# Substitutions in an antibody Fv against the protease Prp

The target is the ribosomal processing cysteine protease Prp from Anaerococcus.

Target sequence: MIDVTLLIKKEKRLGFAIKGHANFDQHGYDIVCAAVSILSYTAVNTLDYYEIDFDFFDDENEMKVSLKNSNEKSEIILNNFEIGIKTLLTNYNEYVNLNYREV

Starting Fv, with each chain numbered sequentially: VH: EVQLVESGGGLVQPGGSLRLSCVASGLDIDESYMSWVRQAPGKGLEWVSAITGNDGSTYYSDSVKGRFTISRDSSMNTLYLQMDSLRVEDTAVYFCARHLEKIFEGEIYISNSLEYWGQGTLVTVSS VL: QSVVTQPPSVSAAPGQKVTISCSGGSFIDEDDYVSWYQQLPGTAPKLLIYDDDKRPSGIPDRFSGSKSGTSATLDITGLQTGDEADYYCGTYDVSTESLVFGGGTKLTVL

The predicted pose of the binder on its target:
């Protein structure tokens, strides 16, 4: 199970965290992990492209992206990430969760 | 209605160990974001530890990190706090509490406000 | 870093208004939510206010919260002897990923 958490402060998206491991079979695991990875790193690279300040943490078990402040571009980028995860949930909801947490 | 009932407090010597329990009813401990908060006699509230309801991530205050372990058992609907290497300054009433759940755009998200509290259990660390 | 500061005590007569402040430079700004808790003598804390100014079900409207800049305020109007308690503000510190409480304010009703 891959757990994706959207970080929310006063109704603005301030980042996300990804934790866990998909227990899909060997073929399906690669697909789910690849989908989550491309969505998450695209979000990070897009934040960087638009010169938005963020803290980034990535180890073997957790990836976390957090912003101190929200702006119009960061809200669009993080909303796009959220929509991507929801799209993935349509077919893979047994392997990925999406949750929301206030920070 | 939600109820939280702590137990397992008592008198223990420094360096000792104790396990606190918080039995829940009216909520599912596995889906709940839970905290332990303590209050030394005559003092204010101090947050101790939390466990998330989704991925089971754990958080600890610096004062207890490495000595205390938060956990849960879904079959017993119970939250635990394992306290090792106890010190005199750990003397307090220990409360378990459930984080408030809010709705945003049709989704449930977890607040940092503590909506439901147990009655507390007293831990005394003394020689 | 700044600690979250409350006055240690306040007092007023029945029927009067009291105001309890909560300030914490680095812990409370315009984007941080503040909660308030009442602890009656010998009991567990009870949530009075969340999200700066919202009341949970069952909390009378004579309890109100507000926030301006780095300072939060709990107002209690129509003071009753049963309001005699300790009051705590609370917030979340992102840098330590922990909840932080104010030092508490003892309300005496005279």
């Amino acid at each position: 199970m891959i757990d994706v958490t959207l970080l929310i402060k006063k109704e603005k998206r301030l980042g996300f965290a990804i934790k866990g491991h998909a227990n899909f079979d060997q073929h399906g695991y690669d697909i789910v992990c690849a989908a989550v990875s491309i969505l998450s790193y695209t979000a990070v690279n897009t934040l960087d492209y638009y010169e938005i300040d963020f803290d980034f943490f990535d180890d073997e078990n957790e990836m976390k992206v957090s912003l101190k402040n929200s702006n119009e571009k960061s809200e669009i980028i993080l909303n796009n990430f959220e929509i991507g995860i929801k799209t993935l949930l349509t077919n893979y909801n047994e392997y990925v969760n999406l949750n929301y947490r206030e920070v | 209605e939600v109820q939280l009932v702590e137990s397992g407090g008592g008198l223990v010597q420094p360096g000792g160990s104790l396990r606190l329990s918080c039995v829940a009813s009216g909520l599912d401990i596995d889906e709940s974001y839970m905290s332990w908060v303590r209050q030394a006699p005559g003092k204010g509230l101090e947050w101790v530890s939390a466990i998330t309801g989704n991925d089971g991530s754990t958080y600890y205050s610096d004062s207890v990190k490495g000595r205390f372990t938060i956990s849960r058992d879904s079959s017993m609907n119970t939250l635990y706090l394992q306290m090792d290497s106890l010190r005199v300054e750990d003397t307090a009433v220990y409360f378990c509490a459930r984080h408030l759940e809010k709705i945003f755009e049709g989704e449930i998200y977890i607040s940092n406000s503590l909506e439901y509290w147990g009655q507390g259990t007293l831990v005394t660390v003394s020689s | 870093q700044s600690v979250v500061t409350q006055p240690p005590s306040v007092s007023a007569a029945p029927g009067q208004k009291v105001t309890i402040s909560c300030s914490g430079g680095s812990f409370i700004d315009e984007d941080d939510y503040v909660s308030w808790y009442q602890q009656l003598p010998g009991t567990a804390p009870k949530l009075l206010i969340y999200d700066d100014d919202k009341r949970p079900s069952g909390i009378p409207d004579r309890f109100s919260g507000s926030k301006s800049g780095t300072s939060a305020t709990l107002d209690i109007t129509g003071l009753q002897t049963g309001d005699e308690a300790d009051y705590y503000c609370g917030t979340y510190d992102v840098s330590t990923e922990s909840l932080v409480f104010g030092g508490g304010t003892k309300l005496t009703v005279l």

All structures and outcomes here are computational predictions about the binding interface, and none has been measured.

## Step 1: heavy E107L

With heavy E107L, in CDR-H3, the modelled interaction gets stronger. The glutamate forms a salt bridge with target K86 and rests against target Y100. Leucine gives up the bridge but stays against the ring, and neighboring heavy I108 gains a backbone hydrogen bond to target Y100. Elsewhere, heavy S57 loses its hydrogen bond to target K19, and heavy F104 leaves target E11.

A nonpolar side chain probably suits this spot because it can cover an aromatic ring without the cost of stripping water from a charge. The substitution is kept.

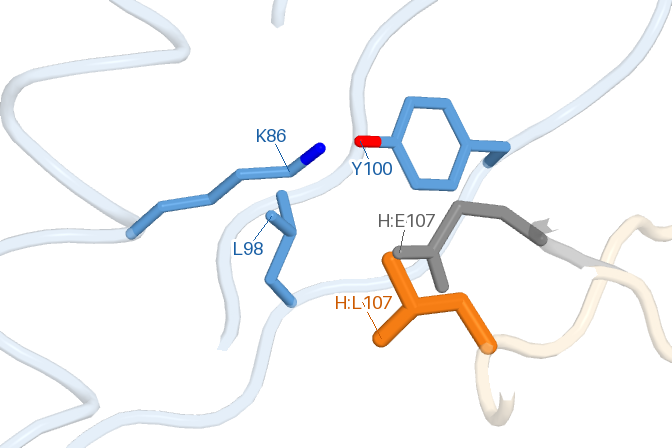
Heavy E107L beside target K86, L98 and Y100, with the old side chain gray, the new one orange and target residues blue. In every panel, a dashed line is a polar contact in that particular model; the discussion ignores those that don't recur across predictions.

## Step 2: heavy D55E + I110E + S111T

Together, heavy D55E + I110E + S111T outperform the best design so far in silico. In CDR-H2, the longer E55 retains the aspartate's packing and backbone hydrogen bond with target K19, and also reaches target T5, for a hydrogen bond, and target A17.

In CDR-H3, E110 preserves the isoleucine's backbone hydrogen bonds to target Y100 and E102 and still lies against target R101, now offering an opposite charge. T111, with its extra methyl group, settles against target E102, which serine only grazes. Any of these changes could contribute, and all three are carried forward.

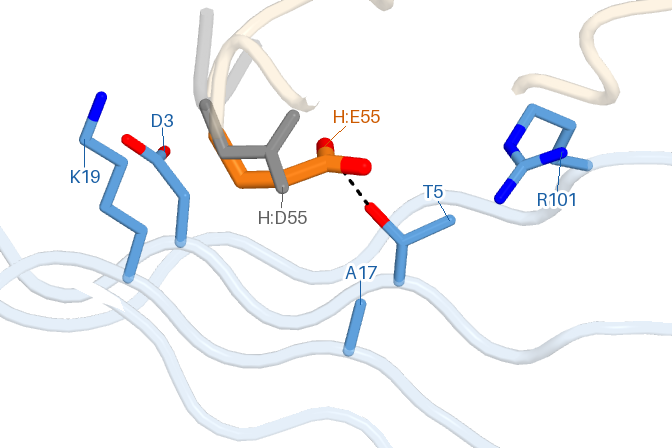
Heavy D55E with target D3, T5, A17, K19 and R101.

## Step 3: heavy S57A

Heavy S57A leaves computed binding about the same. Removing this CDR-H2 hydroxyl breaks a hydrogen bond to target E62, and heavy Y59 stops packing against target R101. The bond seems to be worth little, perhaps because water can replace it. Serine stays.

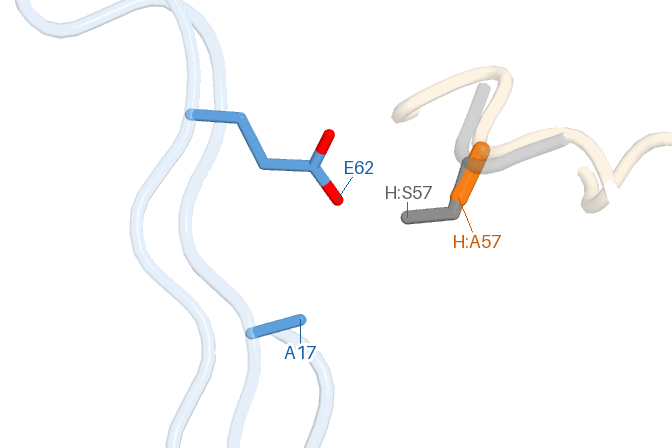
Heavy S57A near target A17 and E62.

## Step 4: heavy N54S + I108P + E110D

The combination heavy N54S + I108P + E110D is computed to be unfavorable. S54 trades contact with target D3 for a hydrogen bond to target N99. P108 loses the backbone hydrogen bond to target Y100, and the shorter D110 keeps its backbone bonds but no longer lies against target R101. Heavy S57 also loses its bond to target E62, and heavy Y59 its packing on target R101. New contacts, heavy E55 with target D3 and heavy Y109 with target E102, do not compensate.

Proline is a plausible culprit, since it lacks the amide hydrogen used in pairing with a strand, but its effect is not isolated. The set is dropped.

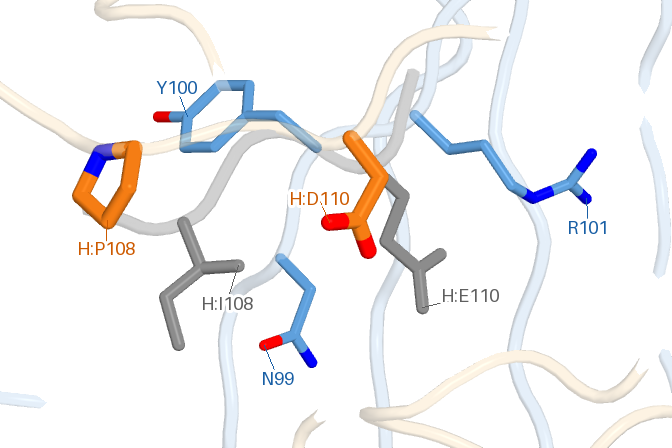
Heavy E110D and I108P alongside target N99, Y100 and R101.

## Step 5: light D31Q

Light D31Q, in CDR-L1, is predicted to be harmless but brings no gain. Glutamine stays against target K9 while losing the aspartate's salt bridge to target K12. Ion pairs with flexible surface lysines often contribute little, which may be the case here. Aspartate is retained.

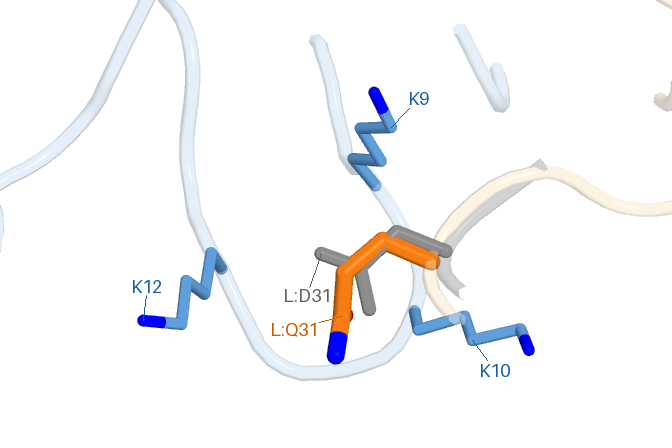
Light D31Q among target K9, K10 and K12.

## Step 6: light Y92I

Computed binding goes down with light Y92I, in CDR-L3. Both side chains touch target V103, so the direct contact does not explain the drop. Heavy Y59 loses its packing against target R101, but that happens without penalty in step 3. A flat ring may simply fill this space better than a branched chain, and tyrosine stays.

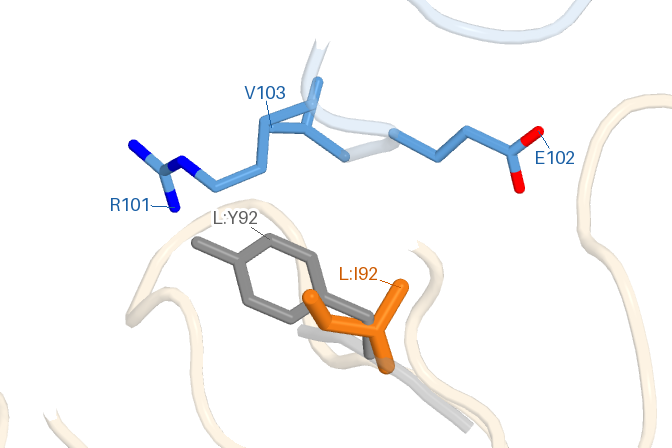
Light Y92I near target R101, E102 and V103.

## Step 7: heavy N54G

Heavy N54G makes no appreciable difference in silico. The asparagine lies against target D3, which glycine hardly reaches, so this CDR-H2 side chain appears dispensable. The best design so far is unchanged.

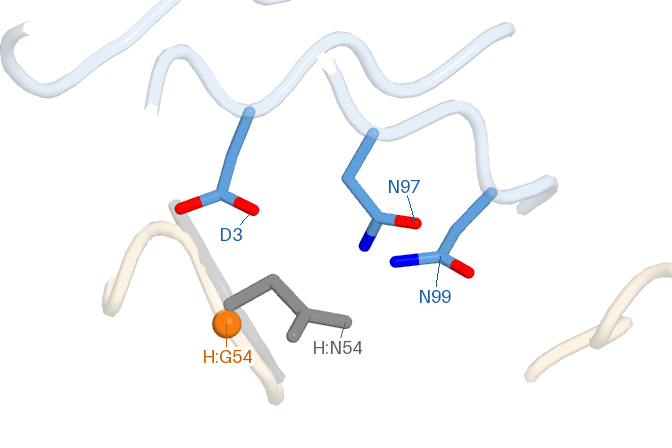
Heavy N54G with target D3, N97 and N99.

## Step 8: heavy N54G + E55D + E110I

The modelled interaction gets weaker with heavy N54G + E55D + E110I. G54 has no steady partner. D55 still touches target K19, but loses the backbone bond to it and the contacts with target T5 and A17, and sits near the like charge of target D3. I110 keeps its backbone bonds but comes away from target R101. That arginine gains a hydrogen bond from heavy Y33 and loses contact with heavy T52, while heavy S57 loses its bond to target E62.

Because N54G alone is neutral, the loss probably comes from undoing one or both glutamates of step 2. Both are retained, along with heavy N54.

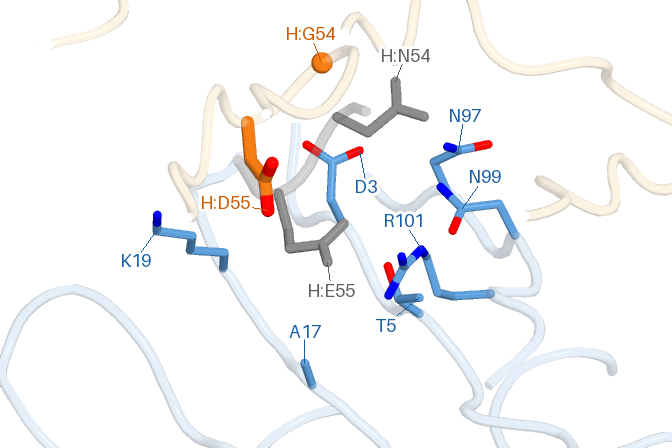
Heavy E55D and N54G facing target D3, T5, A17, K19, N97, N99 and R101.

## Step 9: heavy G56E

Computed binding holds steady with heavy G56E. The new CDR-H2 glutamate packs against target K19 and forms a salt bridge with it, and heavy N54 gains hydrogen bonds to target T5, N99 and the backbone of V4. However, heavy E55 loses its packing on target K19, and heavy S57 its bond to target E62. The loop seems to exchange contacts for others of similar worth, so glycine remains.

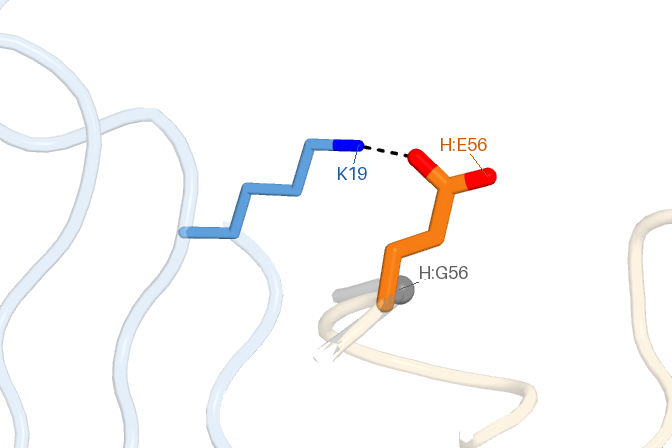
Heavy G56E next to target K19.

## Step 10: heavy Y33V

Heavy Y33V, in CDR-H1, performs about as well in silico as the best design so far. Valine scarcely reaches target R101, against which the tyrosine packs. Heavy Y59 also loses its hold on that arginine, and heavy E55 its bond to target T5. In return, heavy E110 forms a salt bridge with target R101 and heavy N54 makes a backbone hydrogen bond with target K19. These gains may offset the losses. The substitution is not adopted.

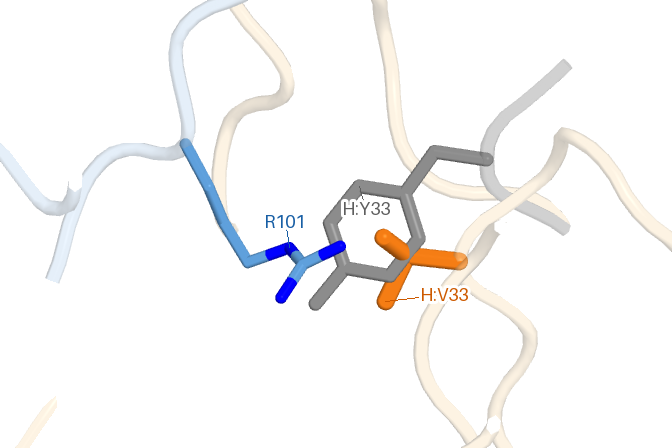
Heavy Y33V next to target R101.

## Step 11: heavy L107Y

Computed binding goes up with heavy L107Y. Where leucine packs only against target Y100, tyrosine also covers target K86 and L98. Glutamate, leucine and tyrosine thus form an improving series, suggesting that this patch rewards broad, largely nonpolar contact more than charge pairing. Even a lysine offers a hydrocarbon stem for a ring to lie on. Y107 is carried forward.

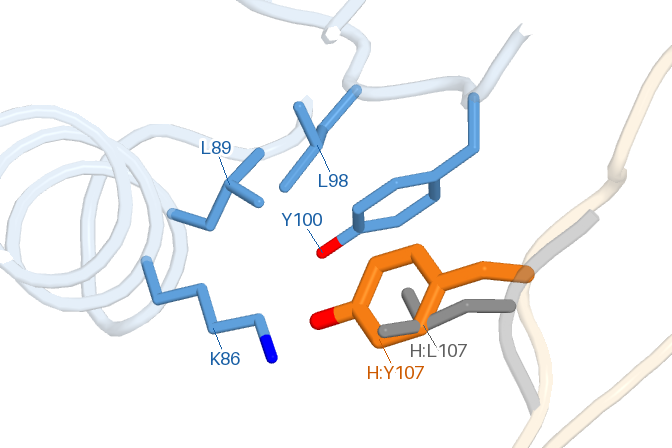
Heavy L107Y with target K86, L89, L98 and Y100.

## Step 12: heavy Y33N

Heavy Y33N is predicted to be harmful. Like valine in step 10, asparagine makes only glancing contact with target R101, but this time no new contacts appear elsewhere. That lack of compensation, or the placing of a polar amide in the ring's space, may explain the difference. Tyrosine stays.

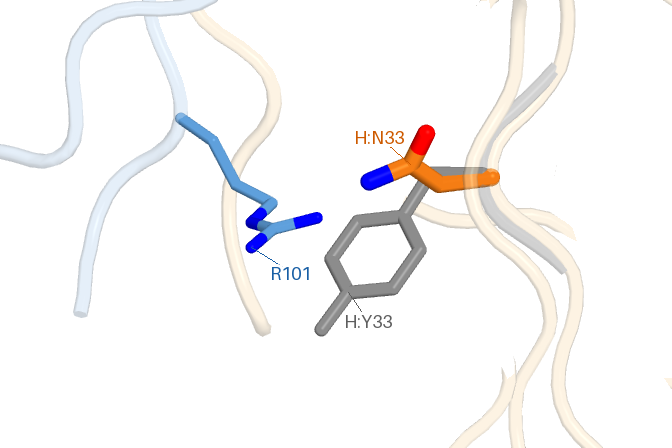
Heavy Y33N next to target R101.

## Step 13: light Y33W

The modelled interaction is essentially unchanged by light Y33W, in CDR-L1. Tyrosine lies against both target K10 and E102, whereas tryptophan keeps only the lysine. The larger ring offers no evident advantage and is not kept.

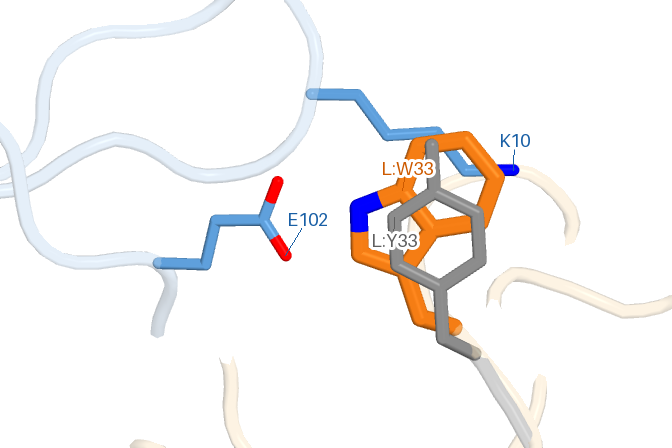
Light Y33W with target K10 and E102.

## Step 14: light Y92F

Light Y92F is computed to be neutral. Phenylalanine packs against target V103 just as tyrosine does. Set beside the isoleucine of step 6, this suggests that the ring matters and the hydroxyl does not. The design keeps tyrosine.

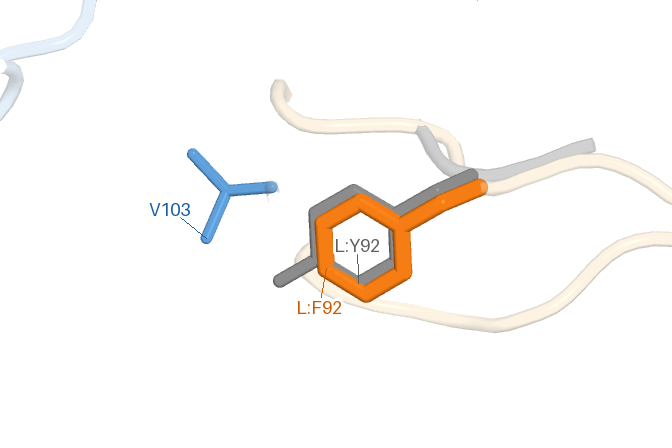
Light Y92F against target V103.

## Step 15: light Y33K

With light Y33K, computed binding neither rises nor falls appreciably. Lysine replaces the ring's packing on target K10 and E102 with a salt bridge to the latter, and light E30 loses its backbone hydrogen bond to target K10. The trade appears even, and tyrosine is retained.

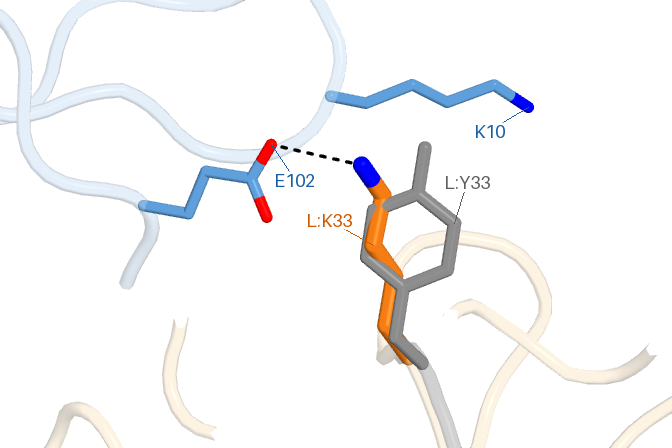
Light Y33K with target K10 and E102.

## The resulting design

The best design overall comes from step 11 and carries heavy D55E + E107Y + I110E + S111T, with the light chain unchanged. Its predicted binding is far better than that of the starting Fv, and its interface is modelled with confidence.

Final sequences: VH: EVQLVESGGGLVQPGGSLRLSCVASGLDIDESYMSWVRQAPGKGLEWVSAITGNEGSTYYSDSVKGRFTISRDSSMNTLYLQMDSLRVEDTAVYFCARHLEKIFEGYIYETNSLEYWGQGTLVTVSS VL: QSVVTQPPSVSAAPGQKVTISCSGGSFIDEDDYVSWYQQLPGTAPKLLIYDDDKRPSGIPDRFSGSKSGTSATLDITGLQTGDEADYYCGTYDVSTESLVFGGGTKLTVL

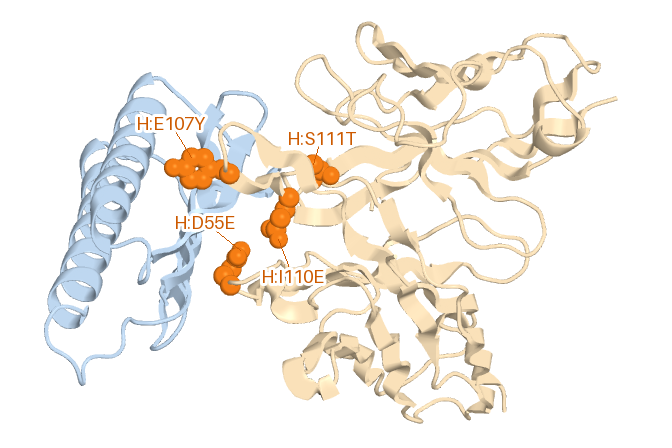
The whole final complex, with the target pale blue, the binder pale orange and the side chains that differ from the start shown as orange spheres.

## What this target wants from a binder

The predictions favor an interface built around the target's C-terminal strand. Heavy I108 and E110 pair with the backbone of target Y100 and E102, heavy T111 lies against target E102, and a large aromatic at heavy 107 covers target K86, L98 and Y100.

Target R101 is surrounded by heavy Y33, T52, E55, Y59 and E110. Glutamates at heavy 55 and 110 are favored, though their separate contributions are unresolved. E55 reaches target T5, A17 and K19, and in the final model forms a salt bridge with target R101. At light 92, either tyrosine or phenylalanine suits target V103.

The predictions argue against glutamate at heavy 107, asparagine at heavy 33 and isoleucine at light 92. Proline at heavy 108 and aspartate at heavy 55 or 110 are also suspect, on evidence from combinations only. Heavy 54, 56 and 57 and light 31 and 33 tolerate the single substitutions tried, and the new salt bridges from heavy 56 and light 33 bring no predicted gain.